User: The target, a DUF1934 domain-containing protein from Paenibacillus: MKEASEGLTGRCRVRITLQGSTGSGSVDRTMEGELFPKGGSVYLRYQEPPESEMGDTTTTVKAAQSELRIIRHGQTPFEQTFAPGLRHYGYLQTPQGRMELETFTESLEVLSAGAEAEPGLPLLTVRWTYRLAVMGEPAGDFRLVLKAERLIE

The starting nanobody: QVKLEESGGGSVQTGGSLRLTCAASGRTDSLYIMGWFRQAPGKEREFVSGITWDLRTLGYADSVKGRFTISRDNAKNTVDLQMNSLKPEDTAIYYCAALDLESIMSPSPDLVYWGQGTQVTVSS

Predicted complex (target, then binder):
């Protein structure tokens, strides 16, 4: 069995891109952060730009062969877990109210480059799809791609 | 930034009707979900209904099914709540809420937009 961190050593700086889509819209985000292997998984850690609406949030992504976890470290921590066939329940808790989110993961693919990764090739590519429910009701299907590329200075 | 403004609240007798409108302004082109919550005196805020950009209704609270109808006009950036056969227990402050696409894909409590609310009072 190939671990997601196979061939990766040490911590490095990366450019992270997140592309997401649903039938009626899409989102593209680019961040800079760190990538490091730990315990057979690949971790990404990045902070939101100061000018964004998520400005003081630090995000940790843990990518394993069959599991993806996204943890946001803000005033109220929030976590999502994706794995094929997994239903994950979470809440967006605000002072004004609570919005319940449920995801059902349809697919997850985690691809990592070994120590021989060429410049310009991603160190990590994660592709996943899921169905979303909000307040218990189906709210659409989503396709996401996250890539991390080594920053070379 | 997105700003949500509710209108259409007021007082009505049991059996009456009201129509609430929430108008969104600002960066509205990414608002995937819009909807309504309400808070009666002494109670926690309760989800009433929601609707996606592609007009998929996110259900209704059991207490309002068959009486309330949600609709959305993407050209005007509005969501409406038609409230029929009103009862005293529908008395509450009604709040518009919106969730953009980025918030759905990278959820955070700080990315839910809320209006200031509009009062609905239903008398016996």
């Amino acid at each position: 069995m190939k671990e997601a961190s196979e061939g990766l050593t040490g911590r490095c700086r990366v450019r992270i891109t997140l592309q997401g889509s649903t039938g009626s819209g899409s989102v593209d985000r680019t961040m800079e952060g760190e990538l490091f292997p730990k315990g057979g998984s690949v971790y990404l850690r990045y902070q939101e730009p100061p000018e964004s609406e998520m400005g003081d949030t630090t995000t940790t992504v843990k990518a394993a062969q069959s599991e993806l976890r996204i943890i946001r470290h803000g005033q109220t921590p929030f976590e999502q877990t994706f794995a094929p066939g997994l239903r994950h329940y979470g809440y967006l808790q605000t002072p004004q109210g609570r919005m319940e989110l449920e995801t059902f993961t349809e697919s997850l693919e985690v691809l990592s480059a070994g120590a021989e990764a060429e410049p310009g090739l991603p160190l990590l590519t994660v592709r996943w799809t899921y169905r979303l429910a909000v307040m218990g009701e189906p709210a659409g299907d989503f396709r996401l791609v996250l890539k991390a590329e080594r920053l070379i200075e | 930034q997105v700003k949500l403004e509710e209108s259409g609240g007021g007082s009505v007798q049991t059996g009456g009707s009201l129509r609430l409108t929430c108008a969104a302004s600002g960066r509205t082109d990414s608002l995937y979900i819009m909807g309504w919550f309400r808070q009666a005196p002494g109670k926690e805020r309760e989800f009433v209904s929601g609707i996606t950009w592609d007009l998929r209704t996110l259900g209704y609270a059991d207490s309002v099914k068959g009486r309330f109808t949600i609709s959305r006009d993407n050209a005007k950036n509005t969501v409406d709540l038609q409230m029929n056969s009103l009862k005293p227990e529908d008395t509450a402050i009604y709040y518009c809420a919106a969730l953009d696409l980025e918030s759905i894909m990278s959820p955070s409590p700080d990315l839910v937009y809320w209006g200031q609310g509009t009062q609905v009072t239903v008398s016996s």

Where do they meet?

Expert: Mostly along the target's strands. With both chains numbered sequentially, not by an antibody scheme, the binder's CDR3 covers nonpolar target residues such as V27, L92 and F142, beside charged R29 and R72. CDR1 and CDR2 lie around target V134 and A139. All structures and binding effects here are inferred by computation, not observed.

User: The first trial swaps Y to N at position 32, I to L at 104 and S to A at 108. Does binding survive intact?

Expert: No, it is predicted to weaken greatly, and no reliable pose emerges. Originally, binder Y32 hydrogen-bonds to the target's A139 backbone and joins binder I104 against target F142, while binder S108 makes little contact. Losing the aromatic ring may matter, but the swaps can't be separated.

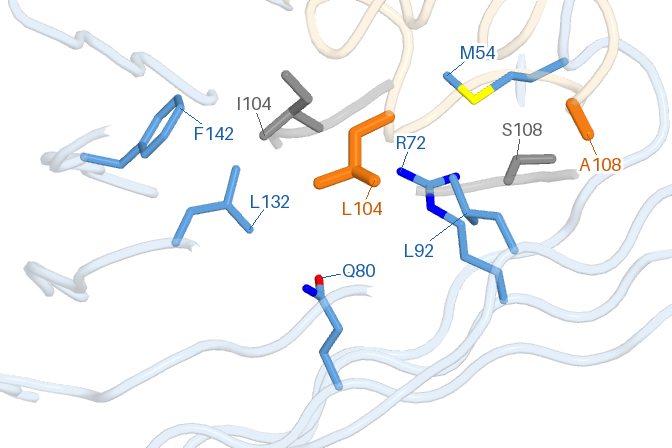
I to L at 104 and S to A at 108, laid onto the earlier pose near target L132 and F142, with old side chains gray, new ones orange and target residues blue. Only one of the repeated predictions is pictured each time, with dashes for its possible hydrogen bonds; the text follows the consensus of the predictions, so the two can differ.

User: Predict which way affinity shifts with L to K at 58, M to Y at 105 and L to W at 111.

Expert: Sharply downward, by prediction, with the pose uncertain. Binder L58 normally rests on target V134, E137 and A139, M105 on target V27, F142 and L144, and L111 on target E53 and M54. A charge or larger rings may fit these spots poorly.

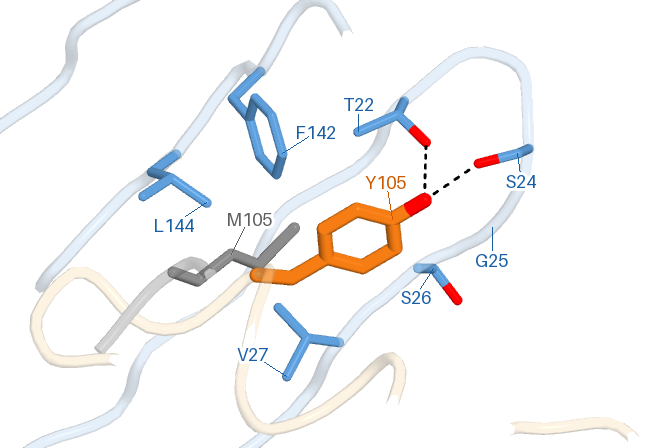
M to Y at 105, with target V27, F142 and L144.

User: Do L to F at 101 and Y to T at 113 sacrifice binding strength?

Expert: Yes, predicted strength falls. Binder L101 touches target T22, G25, S26, V27 and F142, whereas phenylalanine keeps only T22 and V27. Binder T113 also drops the tyrosine's contact with target E53. Either loss could contribute.

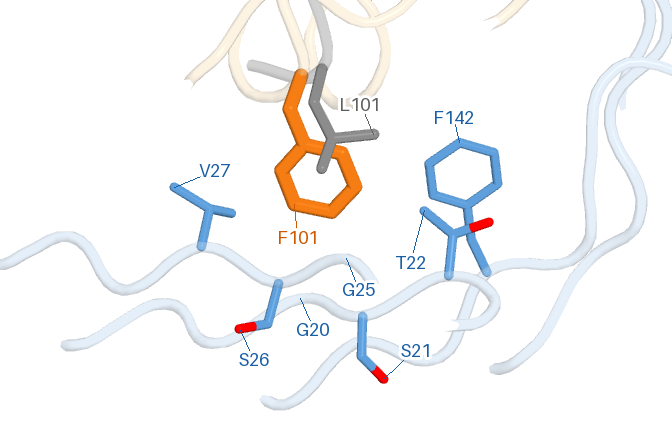
L to F at 101, with target T22, V27 and F142.

User: Does the variant with T to K at 52 and L to W at 101 lose affinity?

Expert: Yes, a large loss is predicted, with no trustworthy pose. Binder T52 sits against target A139, possibly leaving little room for lysine. Both rings tried at 101 accompany losses, hinting that leucine fits better, though neither comes alone.

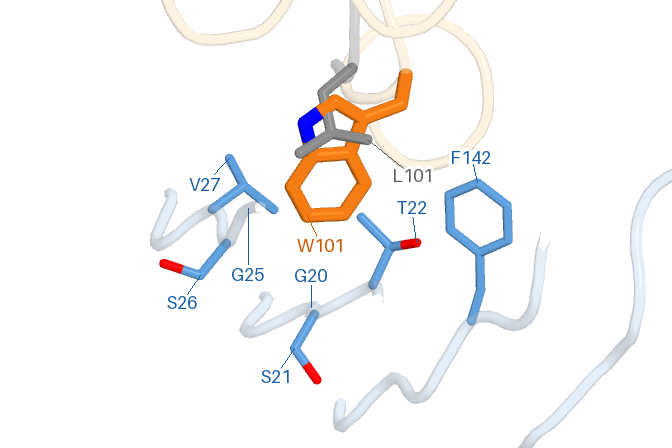
L to W at 101, with target G25, V27 and F142.

User: Would G to R at 59, M to A at 105 and P to Q at 107 help or hurt?

Expert: Hurt badly, the prediction says, and the pose is unresolved. Binder G59 only grazes target E137, but P107 nestles against target F78, Q80, L92 and L101. Replacing that rigid ring while trimming binder M105 plausibly strips away nonpolar contact.

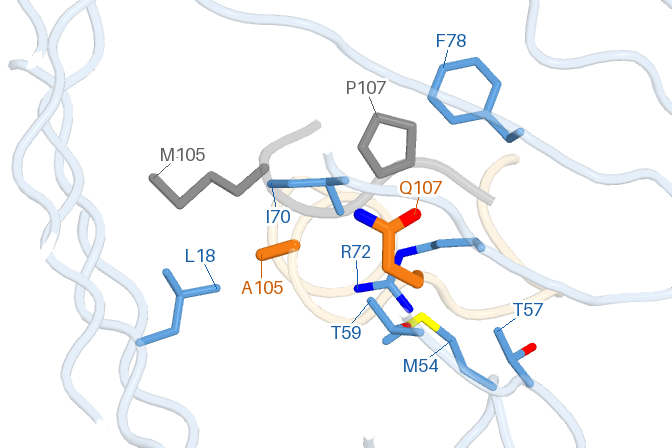
P to Q at 107 and M to A at 105, laid onto the earlier pose near target L18, R72 and F78.

User: Do L to V at 58, L to G at 99 and V to G at 112 leave binding unchanged?

Expert: No, predicted binding plunges, and the model can't place the binder with confidence. Binder L99 and V112 both cover target L92, and glycines offer no side chain to do so. Valine at 58 may also fall short of the target's V134.

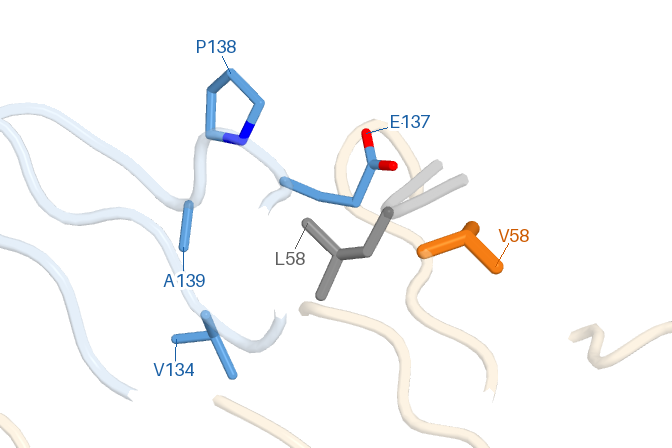
L to V at 58, with target V134, E137 and A139.

User: Does binding survive Y to H at 32 and L to K at 99?

Expert: No, it is expected to weaken greatly, again without a dependable pose. Lysine would bring charge to the target's greasy L92 and M99, and histidine offers target F142 a smaller, more polar ring.

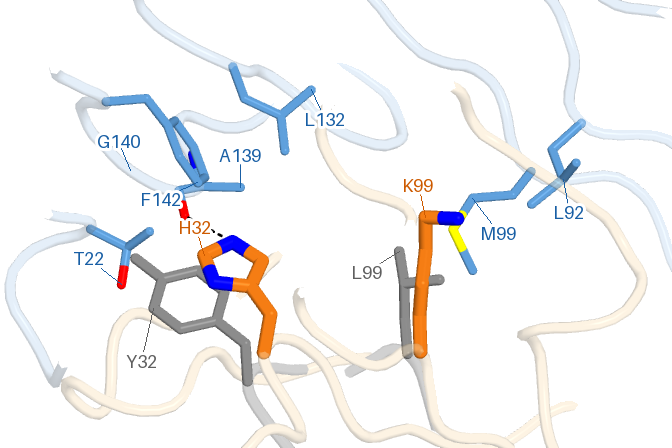
Y to H at 32 and L to K at 99, with target L92, M99 and F142.

User: Which way does affinity move with I to W at 33 and G to H at 59?

Expert: Downward, in the prediction. Binder W33 keeps the isoleucine's contact with target V134, and H59 leans on target E137. However, binder R56, L99 and V112 part from target A139, L92 and T94 respectively, so added bulk may disturb the wider fit.

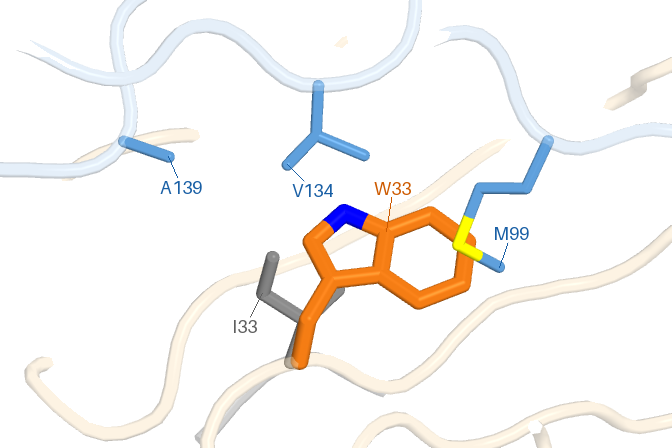
I to W at 33, with target M99, V134 and A139.

User: Do D to S at 29, S to R at 30 and L to G at 55 sacrifice strength?

Expert: No, predicted strength improves, and this replaces the starting design as the template. None of the old residues holds the target steadily, and of the new ones only R30 brushes target S26. Binder P107 gains a backbone hydrogen bond to target R72, but local contacts don't explain the improvement.

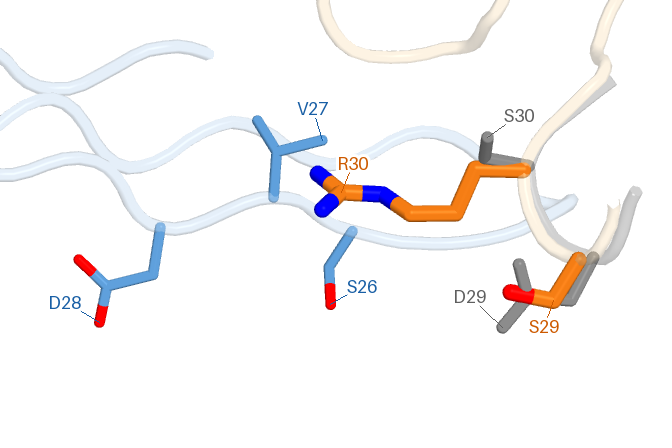
S to R at 30 and D to S at 29, with target S26, V27 and D28.

User: Does that template lose affinity with G to S at 59, S to I at 106 and V to I at 112?

Expert: Yes, computed affinity drops steeply. Binder I106 touches target L18 and R72 but can't make the serine's hydrogen bond to R72. Binder I112 trades target T94 for M99. Binder S59 meets target E137, yet binder L58 and I33 lose their hold around target V134 to A139, so the damage may be spread out.

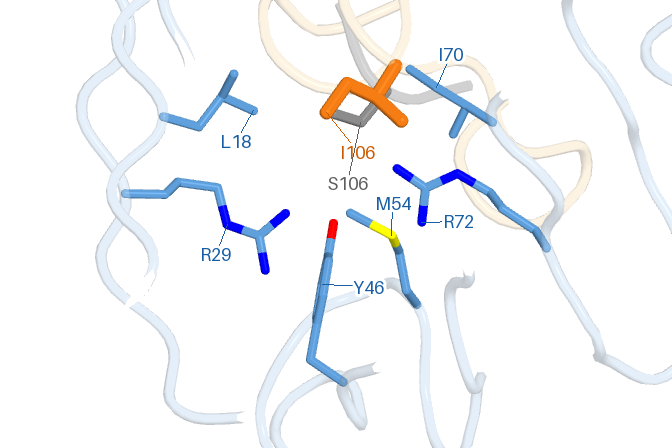
S to I at 106, with target L18, R29 and R72.

User: Would W to D at 53 and P to E at 109 help or hurt?

Expert: They are predicted to hurt. Binder D53 hydrogen-bonds to target S24, which tryptophan only skims. Binder E109 gives up the proline's contacts with target T76 and L92 for a salt bridge with target R72, but lands near target E48. That repulsion, and binder P107's lost bond to R72, may outweigh the gains.

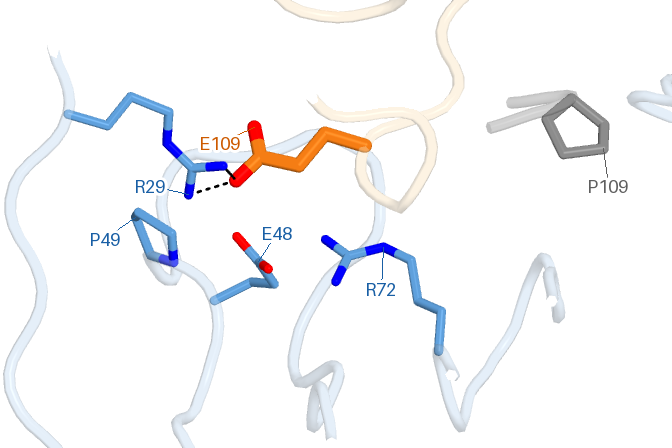
P to E at 109 near target E48 and R72, with the old binder laid onto the new pose.

User: Is binding unchanged by L to W at 58, M to Y at 105 and L to K at 111?

Expert: No, modelled binding falls a long way. Binder Y105 still lies against target V27 and F142 and hydrogen-bonds to the target's S21 backbone. But binder W58 loses target E137 and A139, and K111 loses target E53 and M54, making the departed leucines likelier causes.

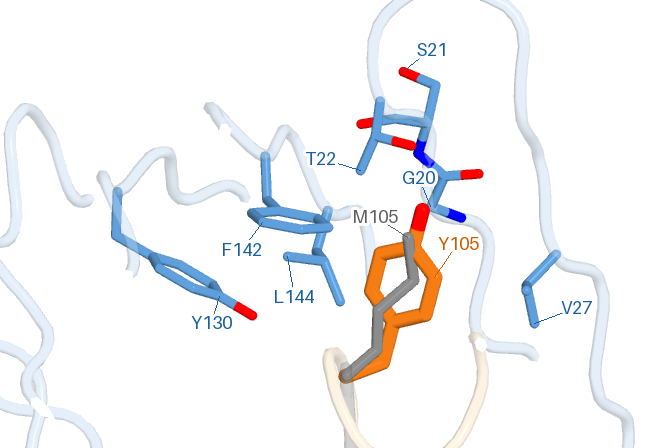
M to Y at 105, with target S21, V27 and F142.

User: Does binding survive I to W at 104 and S to Y at 108?

Expert: No, severe weakening is predicted. Binder W104 loses the isoleucine's contacts with target L132 and F142. Binder Y108 reaches target F78 and L101, but the pose shifts and the binder's own L101 leaves target G25 to V27. The rings may be too large for the original seating.

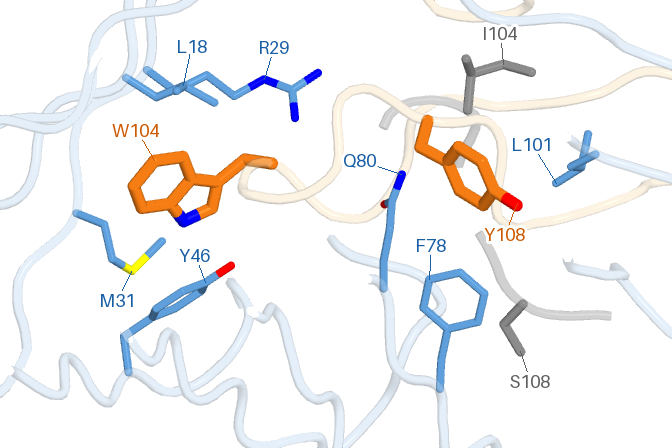
I to W at 104 and S to Y at 108 near target F78 and L101, with the old binder laid onto the new pose.

User: Predict the direction for S to F at 103 and V to L at 112.

Expert: Upward; affinity likely rises, and this becomes the template. Binder S103 has no lasting contact, whereas F103 settles against target L101 and L132. Binder L112 keeps target L92 and T94 and adds M99. Binder I104 moves from target L132 toward G20 and V27. Both swaps plausibly bury more nonpolar surface.

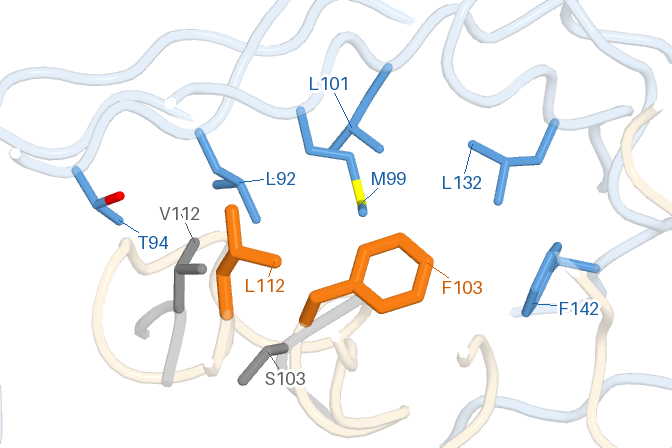
V to L at 112 and S to F at 103, with target L92, M99, L101 and L132.

User: Do F to M at 103 and S to Y at 106 sacrifice strength?

Expert: Yes, predicted strength declines. Binder M103 keeps target L132 but loses target L101. Binder Y106 hydrogen-bonds to target E48 as well as R72, while binder P107 loses its backbone bond to R72. Extra contacts evidently don't guarantee a better prediction.

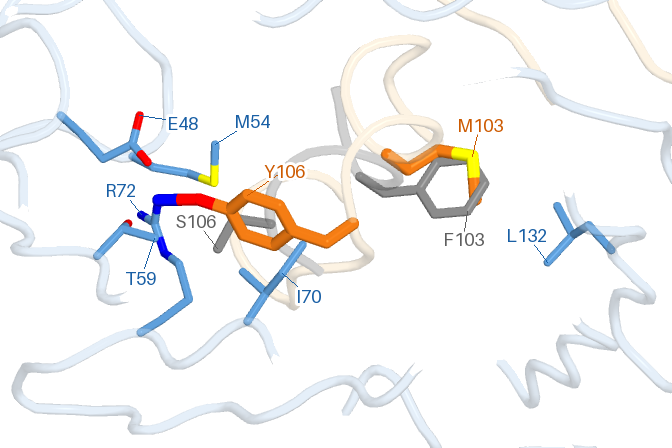
S to Y at 106 and F to M at 103 near target E48, R72 and L132, with the old binder laid onto the new pose.

User: Does the variant with M to L at 105 and D to H at 110 lose affinity?

Expert: No, it gains predicted affinity and becomes the template. Binder L105 keeps the methionine's contacts with target L18 and V27 to R29, adding Q19 and a backbone hydrogen bond to R72. Binder H110 rests against target E53, where aspartate puts like charges together, so relieved repulsion may contribute. Binder S106 now bonds to target R29, and both it and P107 give up their bonds to R72.

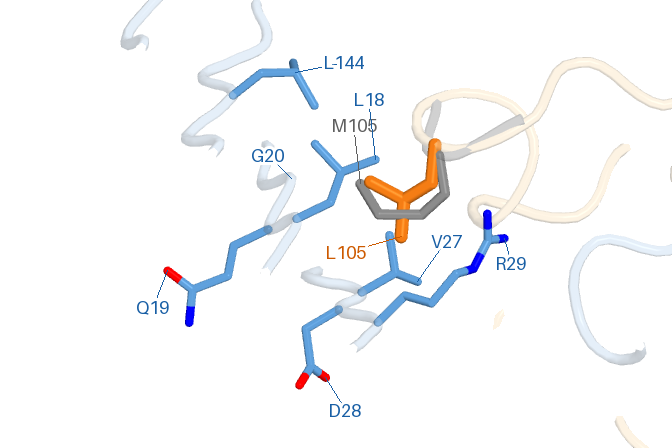
M to L at 105, with target L18, Q19, V27 and R29.

User: Which design is best overall?

Expert: That one, with a confidently modelled interface and predicted binding far better than the start's: QVKLEESGGGSVQTGGSLRLTCAASGRTSRLYIMGWFRQAPGKEREFVSGITWDGRTLGYADSVKGRFTISRDNAKNTVDLQMNSLKPEDTAIYYCAALDLEFILSPSPHLLYWGQGTQVTVSS

It carries S29, R30, G55, F103, L105, H110 and L112.

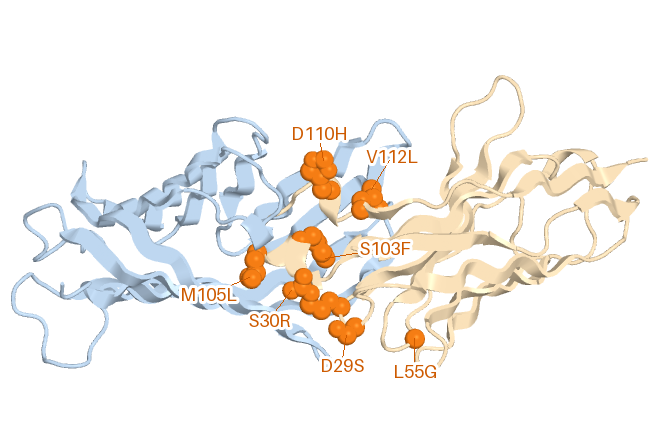
The final complex, target pale blue and binder pale orange, with side chains that differ from the start as orange spheres.

User: What does this target want from a binder?

Expert: The predictions favor a largely nonpolar CDR3. Leucines at binder 99 and 112 cover the target's L92 and M99 patch, binder F103 meets target L132, and medium aliphatic side chains at 101, 104 and 105 surround target V27. Binder Y32 and L58 hold the region around target A139.

Near the target's charges, they favor binder E102 pairing with R29, a small polar serine at 106, prolines at 107 and 109, and no acid at 110.

They disfavor large rings at binder 33, 58, 101 and 104, lysine or glycine in place of contacting nonpolar residues, and acids beside target E48 or E53. Since every swap comes with others, each single-position preference remains an inference.